# Fitting an antibody to the helices and strands of a toxin

The antibody Fv covered a toxin surface with two parts. One was a helical face with hydrophobic side chains set among charged ones, and the other was a neighboring patch of strands and loops that included the toxin's N-terminus.

Toxin sequence: MAGYRLTEAAERDIVAIYLEGAGMFGLEQAETYHARLTHAFETLAAYPDMARLRYEIVPPVRIHPCGAHIVIYVVDERGVLIVRVRHRREDWVDDVD

Starting antibody: VH: QVQLQESGPGLVKPSETLSLTCTVSGFSVTDYELHWVRQAPGKGLEWLGVIDYEGNTDYNTPFTSRLTISVDTSKNQFSLKLSSVTAADTAVYYCARGYLFLFDHWGQGTLVTVSS VL: EIVLTQSPDFQSVTPKEKVTITCRASQSVGHLLHWYQQKPDQSPKLLIKHAILLQSGIPSRFSGSGSGTDFTLTINSLEAEDAATYYCQQKDGSRYTFGQGTKLEIK

The two are predicted to dock like this:
Amino acid sequence: MAGYRLTEAAERDIVAIYLEGAGMFGLEQAETYHARLTHAFETLAAYPDMARLRYEIVPPVRIHPCGAHIVIYVVDERGVLIVRVRHRREDWVDDVD
Amino acid sequence: QVQLQESGPGLVKPSETLSLTCTVSGFSVTDYELHWVRQAPGKGLEWLGVIDYEGNTDYNTPFTSRLTISVDTSKNQFSLKLSSVTAADTAVYYCARGYLFLFDHWGQGTLVTVSS
Amino acid sequence: EIVLTQSPDFQSVTPKEKVTITCRASQSVGHLLHWYQQKPDQSPKLLIKHAILLQSGIPSRFSGSGSGTDFTLTINSLEAEDAATYYCQQKDGSRYTFGQGTKLEIK
Repeated sequence: MAGYRLTEAAERDIVAIYLEGAGMFGLEQAETYHARLTHAFETLAAYPDMARLRYEIVPPVRIHPCGAHIVIYVVDERGVLIVRVRHRREDWVDDVD
Repeated sequence: QVQLQESGPGLVKPSETLSLTCTVSGFSVTDYELHWVRQAPGKGLEWLGVIDYEGNTDYNTPFTSRLTISVDTSKNQFSLKLSSVTAADTAVYYCARGYLFLFDHWGQGTLVTVSS
Repeated sequence: EIVLTQSPDFQSVTPKEKVTITCRASQSVGHLLHWYQQKPDQSPKLLIKHAILLQSGIPSRFSGSGSGTDFTLTINSLEAEDAATYYCQQKDGSRYTFGQGTKLEIK
């Protein structure tokens, strides 16, 4: 079962991704992509330290790629908190893939 | 499978406290917003309040002095207490899970009648 | 507080016709407006999420449109099983509100 939480900002990011995906690729693809995102969140909940801390962001966060997006998260006393889900930057896409 | 189920007494006397429990399965009460919604006979849906994964609560304005929502993580349950009930509190009470600003799963509802 | 006003309150409808239900928000809610169906003696069921996204398992004759303050739920070619009460819902801050409901009955 999931051991992660979403900030309100992350939930808004996910809704925007849903709407954009449905508009560009149709509802089935948007649902599939959403499932891919939630699977990534479950993986992070199981392995919270798999992504390194990124000190170029203050305060430091961890970043995990998923499809066209990056999952920005922190680990606290309760586990994984998903802070944002942002579109990849060119630098990050090239470096992470 | 995500499931929610309300339980509690179906009859409550006026001026007493209505107390309901929602038992959930398929997810942890610590990971989602958890809501209570009610529906008086023949009337529309009325949002009562929420408890979030940090334990913060917010209640619909008419209920701020009478309503308490709480969570029991060891039993994977959350609860509603509504004090000083009157006949106006007779309703079907639903628990619901919040996700992405909507209610994606609902309990079956339980009728609570306030009567002498 | 954001008030959601649905129209009509009640409509008697004929099978196979197109039915339109509206929801107006007192302030903009962007796309954060959702539709539920409630049949007699049942819990509400999510139909449309985020104004336009059809929930999995819901027949394609249902669709949603709108953004901001004006939203529409459409049933193309109504079926008898669609007799129910329909509610819109939004979230503002930590508070949630429903429209007053629209009841559809079959002629």

Residues are numbered sequentially along each chain, without an antibody numbering scheme. All complexes were modeled, and all binding outcomes were predicted from them rather than measured. Each variant was built from and compared with the parent, meaning the best design at that point.

## Heavy-chain loops at the strand patch

Heavy-chain Y53H: predicted binding improved over the starting antibody. In CDR-H2, the tyrosine had rested against toxin R5, L6 and L81. Histidine kept the R5 contact and a backbone hydrogen bond to toxin R78, but traded the other packing for a hydrogen bond to the L6 backbone. A smaller, polar ring may have suited that exposed backbone better. This variant became the parent.

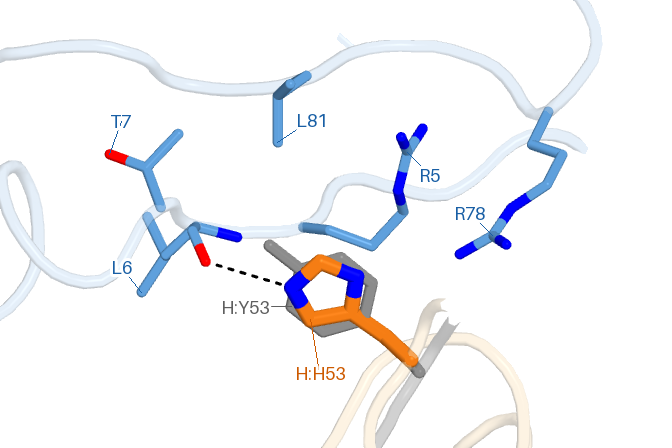
Heavy-chain Y53H is shown with the old side chain in gray, the new one in orange, and toxin R5, L6, T7, R78 and L81 in blue. Dashes in these pictures mark polar contacts in a single prediction; only those that persist from model to model count as bonds in the text.

Within the antibody, heavy-chain D31F and E33S with light-chain S94K increased predicted affinity. The CDR-H1 aspartate had only grazed toxin G3, Y4 and R5, whereas phenylalanine lay against all three and A2. The other mutated positions made no lasting toxin contact, and light-chain K91 came near the like-charged toxin R12. The added packing may have helped, but its contribution was not isolated. All three mutations were carried forward.

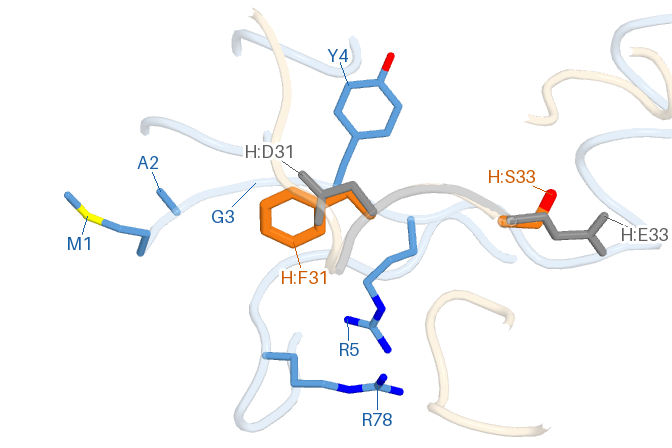
Heavy-chain D31F and E33S are shown with toxin M1 through R5 and R78.

Heavy-chain E54D left predicted binding essentially unchanged. Glutamate had leaned against toxin R78, and the shorter aspartate formed a salt bridge with it. Charged groups give up contact with water to pair, which may explain the lack of a net gain. The parent was kept.

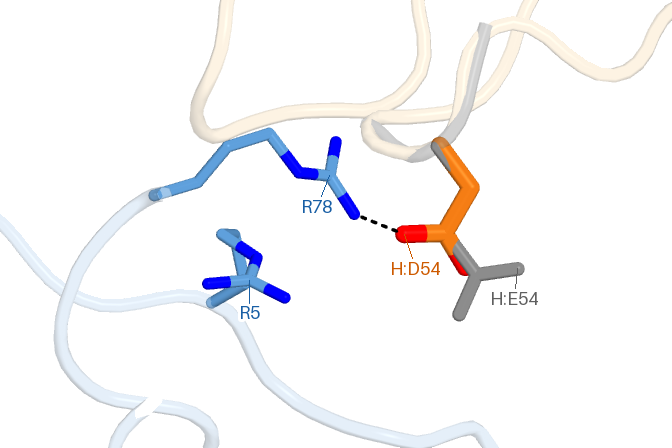
Heavy-chain E54D is shown beside toxin R5 and R78.

With heavy-chain F31S and E54Q plus light-chain H31Y, recognition of the toxin was expected to stay much the same. Serine only brushed toxin G3 through R5, and glutamine made slight contact with toxin R5 and R78. Tyrosine preserved the contact with toxin L19. Elsewhere, light-chain L32 met toxin V15, and light-chain K91 was no longer close to toxin R12. Either these shifts offset the lost phenylalanine packing, or that packing mattered little. The variant was not adopted.

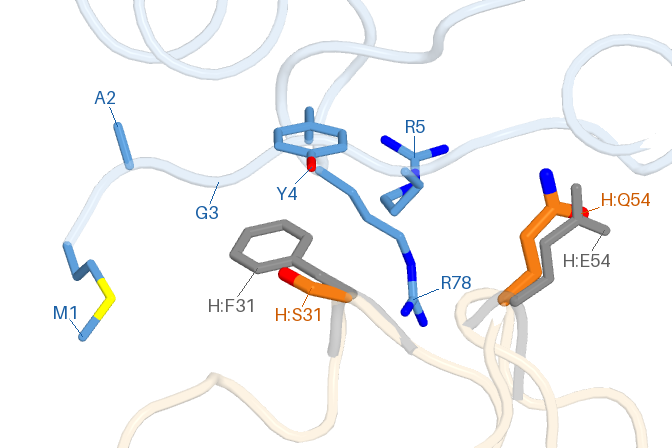
Heavy-chain F31S and E54Q are shown with toxin M1 through R5 and R78.

## The light chain and CDR-H3 along the helical face

Light-chain L53Y likely made the antibody a looser binder than the parent, according to the prediction. This CDR-L2 leucine had fitted against toxin Y18, L19 and L27. Tyrosine retained those neighbors, reached toxin A22 and A30, and hydrogen-bonded to the Y18 backbone. These more extensive contacts did not explain the decline. Leucine stayed.

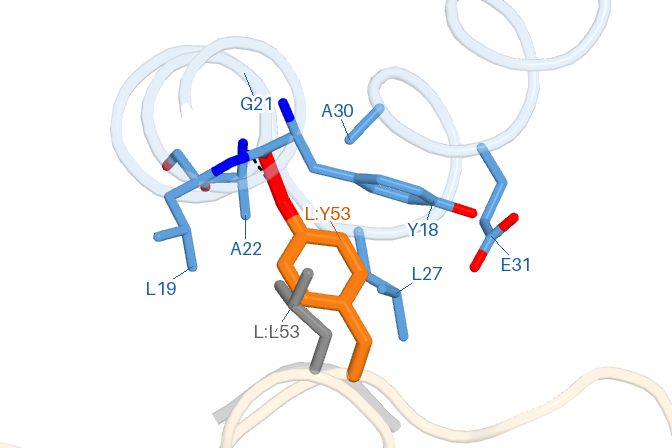
Light-chain L53Y is shown among toxin Y18, L19, A22, L27 and A30.

Heavy-chain F31D and E54W with light-chain H50W: predicted binding deteriorated versus the parent. Aspartate gave up the close fit against the toxin's N-terminus, and the heavy-chain tryptophan contacted toxin L81 in place of R78. The light-chain tryptophan extended its position's reach from toxin V15 to Y18 and L19, while light-chain L53 exchanged toxin L27 for A22. No single mutation could be blamed, and none was kept.

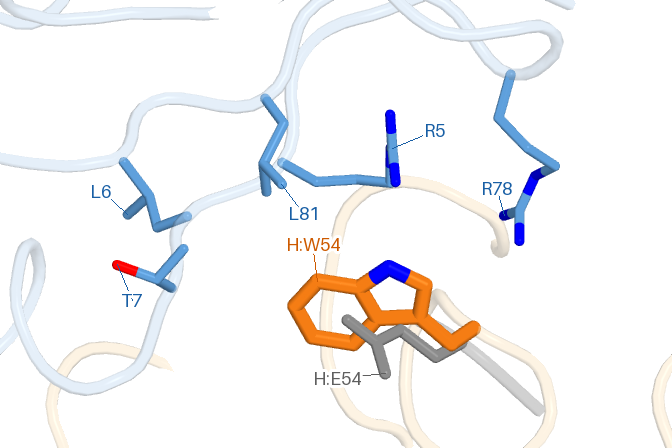
Heavy-chain E54W is shown near toxin R5, L6, T7, R78 and L81.

Within the heavy chain, Y32R, Y99G and L100I together sharply decreased predicted affinity. In the parent's CDR-H3, Y99 had packed against and hydrogen-bonded to toxin H34. Heavy-chain L100 had nestled against toxin E11, I14 and V15, with a backbone hydrogen bond to E11, while heavy-chain Y32 had no stable contact.

The variant could not be placed reliably on the toxin, so its contacts were unknown. Glycine removes the ring and loosens the backbone, and isoleucine branches closer to the backbone than leucine. Either could have disturbed the loop, although the arginine may also have contributed. The parent was retained.

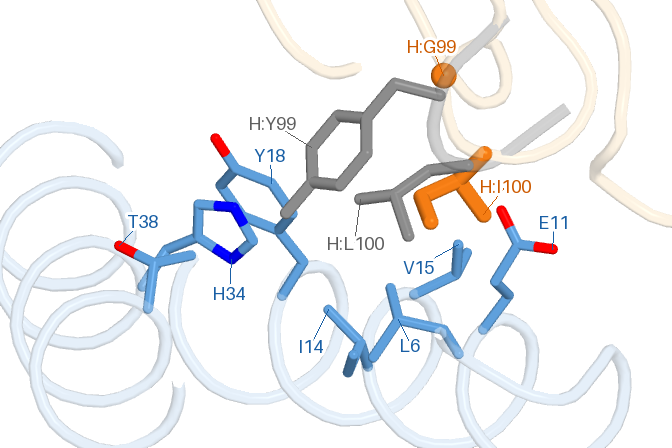
Heavy-chain Y99G and L100I are overlaid on the parent's pose near toxin L6, E11, I14, V15, Y18 and H34.

Light-chain H31Q left modeled binding about where it was. Glutamine lay against toxin L19 as histidine had, suggesting that this CDR-L1 contact did not require a ring. The mutation was not carried forward.

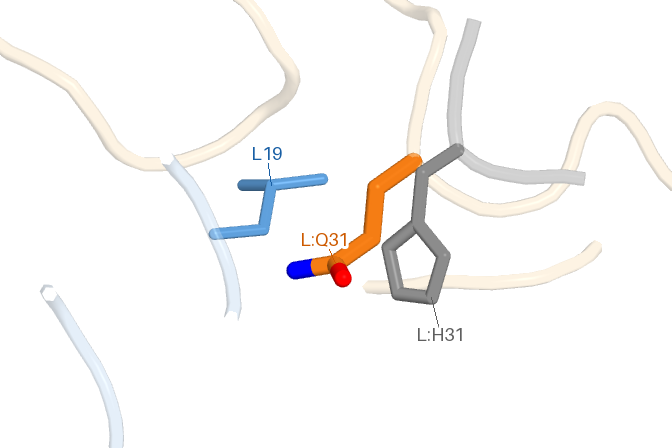
Light-chain H31Q is shown next to toxin L19.

## Around the toxin's arginines

When heavy-chain E54D and G98S were combined with light-chain Y96W, recognition of the toxin was predicted to improve. Aspartate again replaced packing against toxin R78 with a salt bridge. The two CDR3 positions had no persistent toxin contact before or after, but heavy-chain Y99 now reached toxin L6, and light-chain L32 reached toxin V15. Because E54D alone had been neutral, the CDR3 mutations probably contributed, perhaps by settling nearby loops. This variant became the parent.

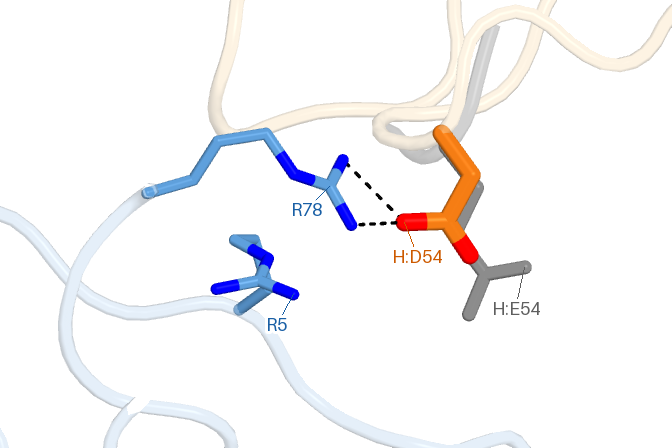
Heavy-chain E54D is shown with toxin R5 and R78.

Heavy-chain D54Y and F101D with light-chain H50M likely made a looser binder, as modeled. The CDR-H3 phenylalanine had spread across toxin E8, E11, R12 and V15. Aspartate paired with R12, but lost that packing and sat near the negative E11, plausibly a poor trade. Tyrosine also gave up the salt bridge to toxin R78, while methionine added toxin Y18 and L19 to the existing V15 contact. Several neighboring contacts shifted too, leaving the cause uncertain. The parent stood.

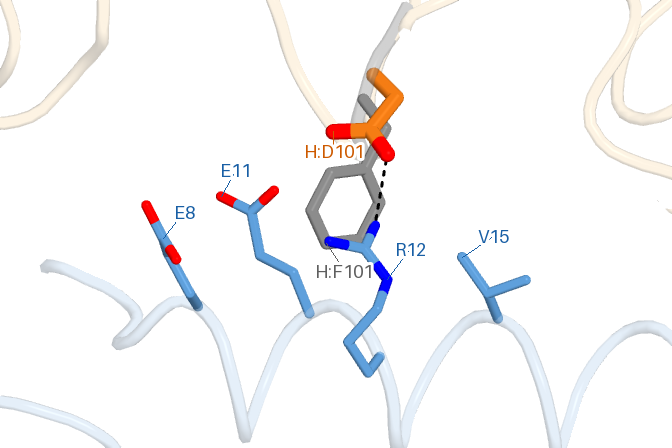
Heavy-chain F101D is shown against toxin E8, E11, R12 and V15.

Heavy-chain T30S and D54Y with light-chain H31Y: predicted binding held steady. Serine, like threonine, only skimmed the toxin. The light-chain tyrosine maintained contact with toxin L19, and light-chain K49 gained packing against toxin Y18. The heavy-chain tyrosine merely brushed toxin R78 and L81, so the lost salt bridge appeared dispensable here. The parent was unchanged.

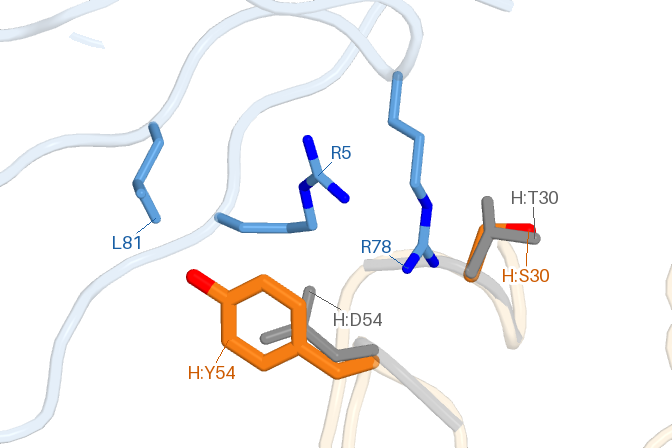
Heavy-chain D54Y and T30S are shown near toxin R5, R78 and L81.

Within the antibody, heavy-chain H53D with light-chain L32W and I52Y decreased computed affinity. Aspartate gained a salt bridge to toxin R5 but lost histidine's hydrogen bond to the toxin L6 backbone. Tryptophan contacted toxin R12 as well as V15, and tyrosine stayed on toxin L19. Meanwhile, heavy-chain F101 lost toxin V15, and heavy-chain F31 lost toxin Y4. The missing hydrogen bond or crowding by tryptophan could have been responsible. The variant was set aside.

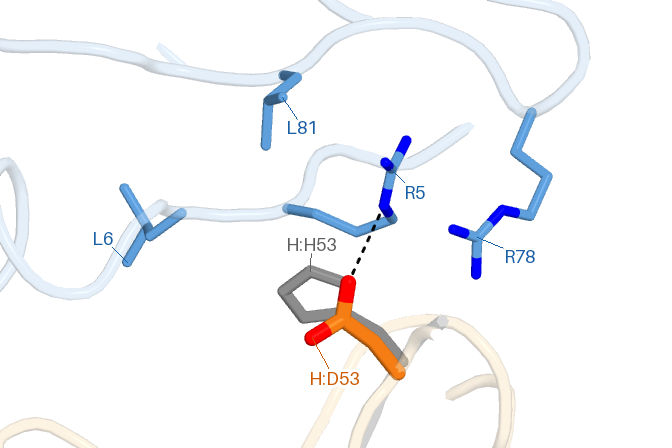
Heavy-chain H53D is shown with toxin R5, L6, R78 and L81.

## CDR-H1 and the heavy-chain rings

Heavy-chain T30D left predicted binding much as before. Threonine had lightly touched toxin R5, whereas aspartate made a backbone hydrogen bond to toxin R78. That bond may simply have replaced one to water. Threonine was retained.

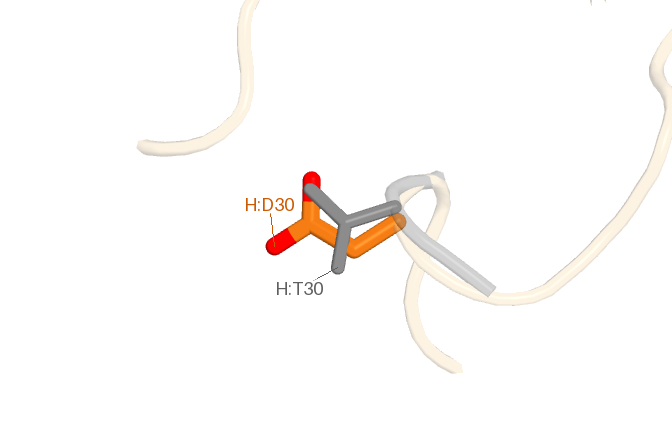
Heavy-chain T30D is shown with no toxin residue close enough to be drawn.

With heavy-chain F31S, H53N and F101Y, recognition of the toxin was expected to deteriorate greatly. Serine only grazed the toxin's N-terminus, asparagine lacked the hydrogen bond to toxin L6, and tyrosine kept toxin E11, R12 and V15 but lost E8. Light-chain L32 also parted from toxin V15. F31S had been tolerated in another combination, which cast more suspicion on H53N and F101Y without separating them. None was kept.

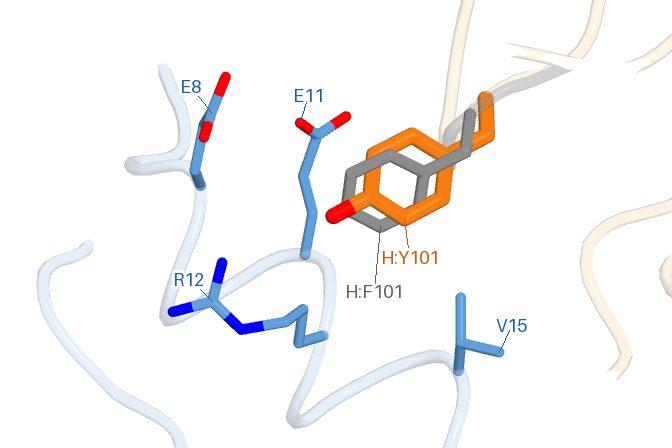
Heavy-chain F101Y is shown beside toxin E8, E11, R12 and V15.

Heavy-chain F31W likely made the antibody neither tighter nor looser in the prediction. Phenylalanine had covered toxin A2 through R5, and tryptophan instead covered M1 through G3, apparently exchanging one patch for a comparable one. Phenylalanine stayed.

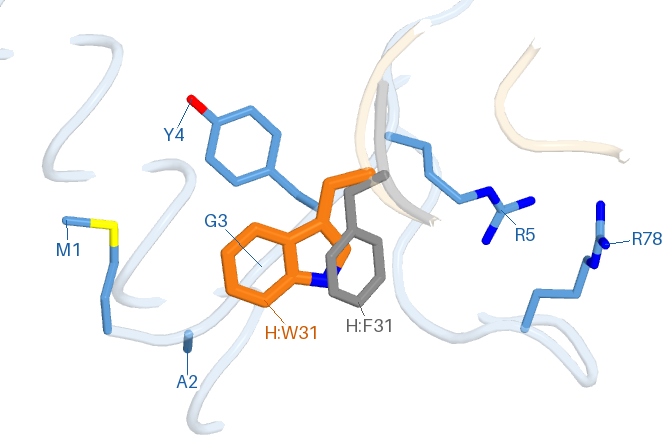
Heavy-chain F31W is shown with toxin M1 through R5 and R78.

## The whole interface

The best design carried heavy-chain D31F, E33S, Y53H, E54D and G98S with light-chain S94K and Y96W. It was predicted to bind far better than the starting antibody, and its interface was modeled with confidence.

Final antibody: VH: QVQLQESGPGLVKPSETLSLTCTVSGFSVTFYSLHWVRQAPGKGLEWLGVIDHDGNTDYNTPFTSRLTISVDTSKNQFSLKLSSVTAADTAVYYCARSYLFLFDHWGQGTLVTVSS VL: EIVLTQSPDFQSVTPKEKVTITCRASQSVGHLLHWYQQKPDQSPKLLIKHAILLQSGIPSRFSGSGSGTDFTLTINSLEAEDAATYYCQQKDGKRWTFGQGTKLEIK

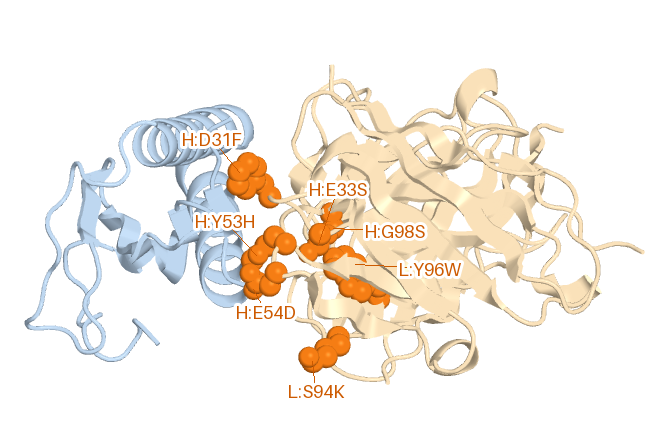
The final complex is shown with the toxin in pale blue, the antibody in pale orange, and side chains that differ from the start as orange spheres.

On the helical face, the predictions favored keeping the aromatic and aliphatic side chains of heavy-chain Y99, L100 and F101 against toxin H34 and the helix running through E8 to Y18. Light-chain L32, H50, I52 and L53 supplied moderately sized side chains around toxin V15 and L19. Light-chain K49 and K91 paired with toxin E31 and E8, although neither lysine was varied.

At the strand patch, the clearest preference was for histidine at heavy-chain 53, within hydrogen-bonding reach of the toxin L6 backbone. Either phenylalanine or tryptophan served at heavy-chain 31, while heavy-chain 30 and 54 and light-chain 31 tolerated several side chains.

The predictions disfavored tyrosine at light-chain 53. They also disfavored the combinations that altered heavy-chain 99 to 101, replaced heavy-chain H53, or put tryptophan at light-chain 32 or 50. Overall, they favored preserving the CDR-H3 packing and the histidine's hydrogen bond over adding bulk or salt bridges at their expense.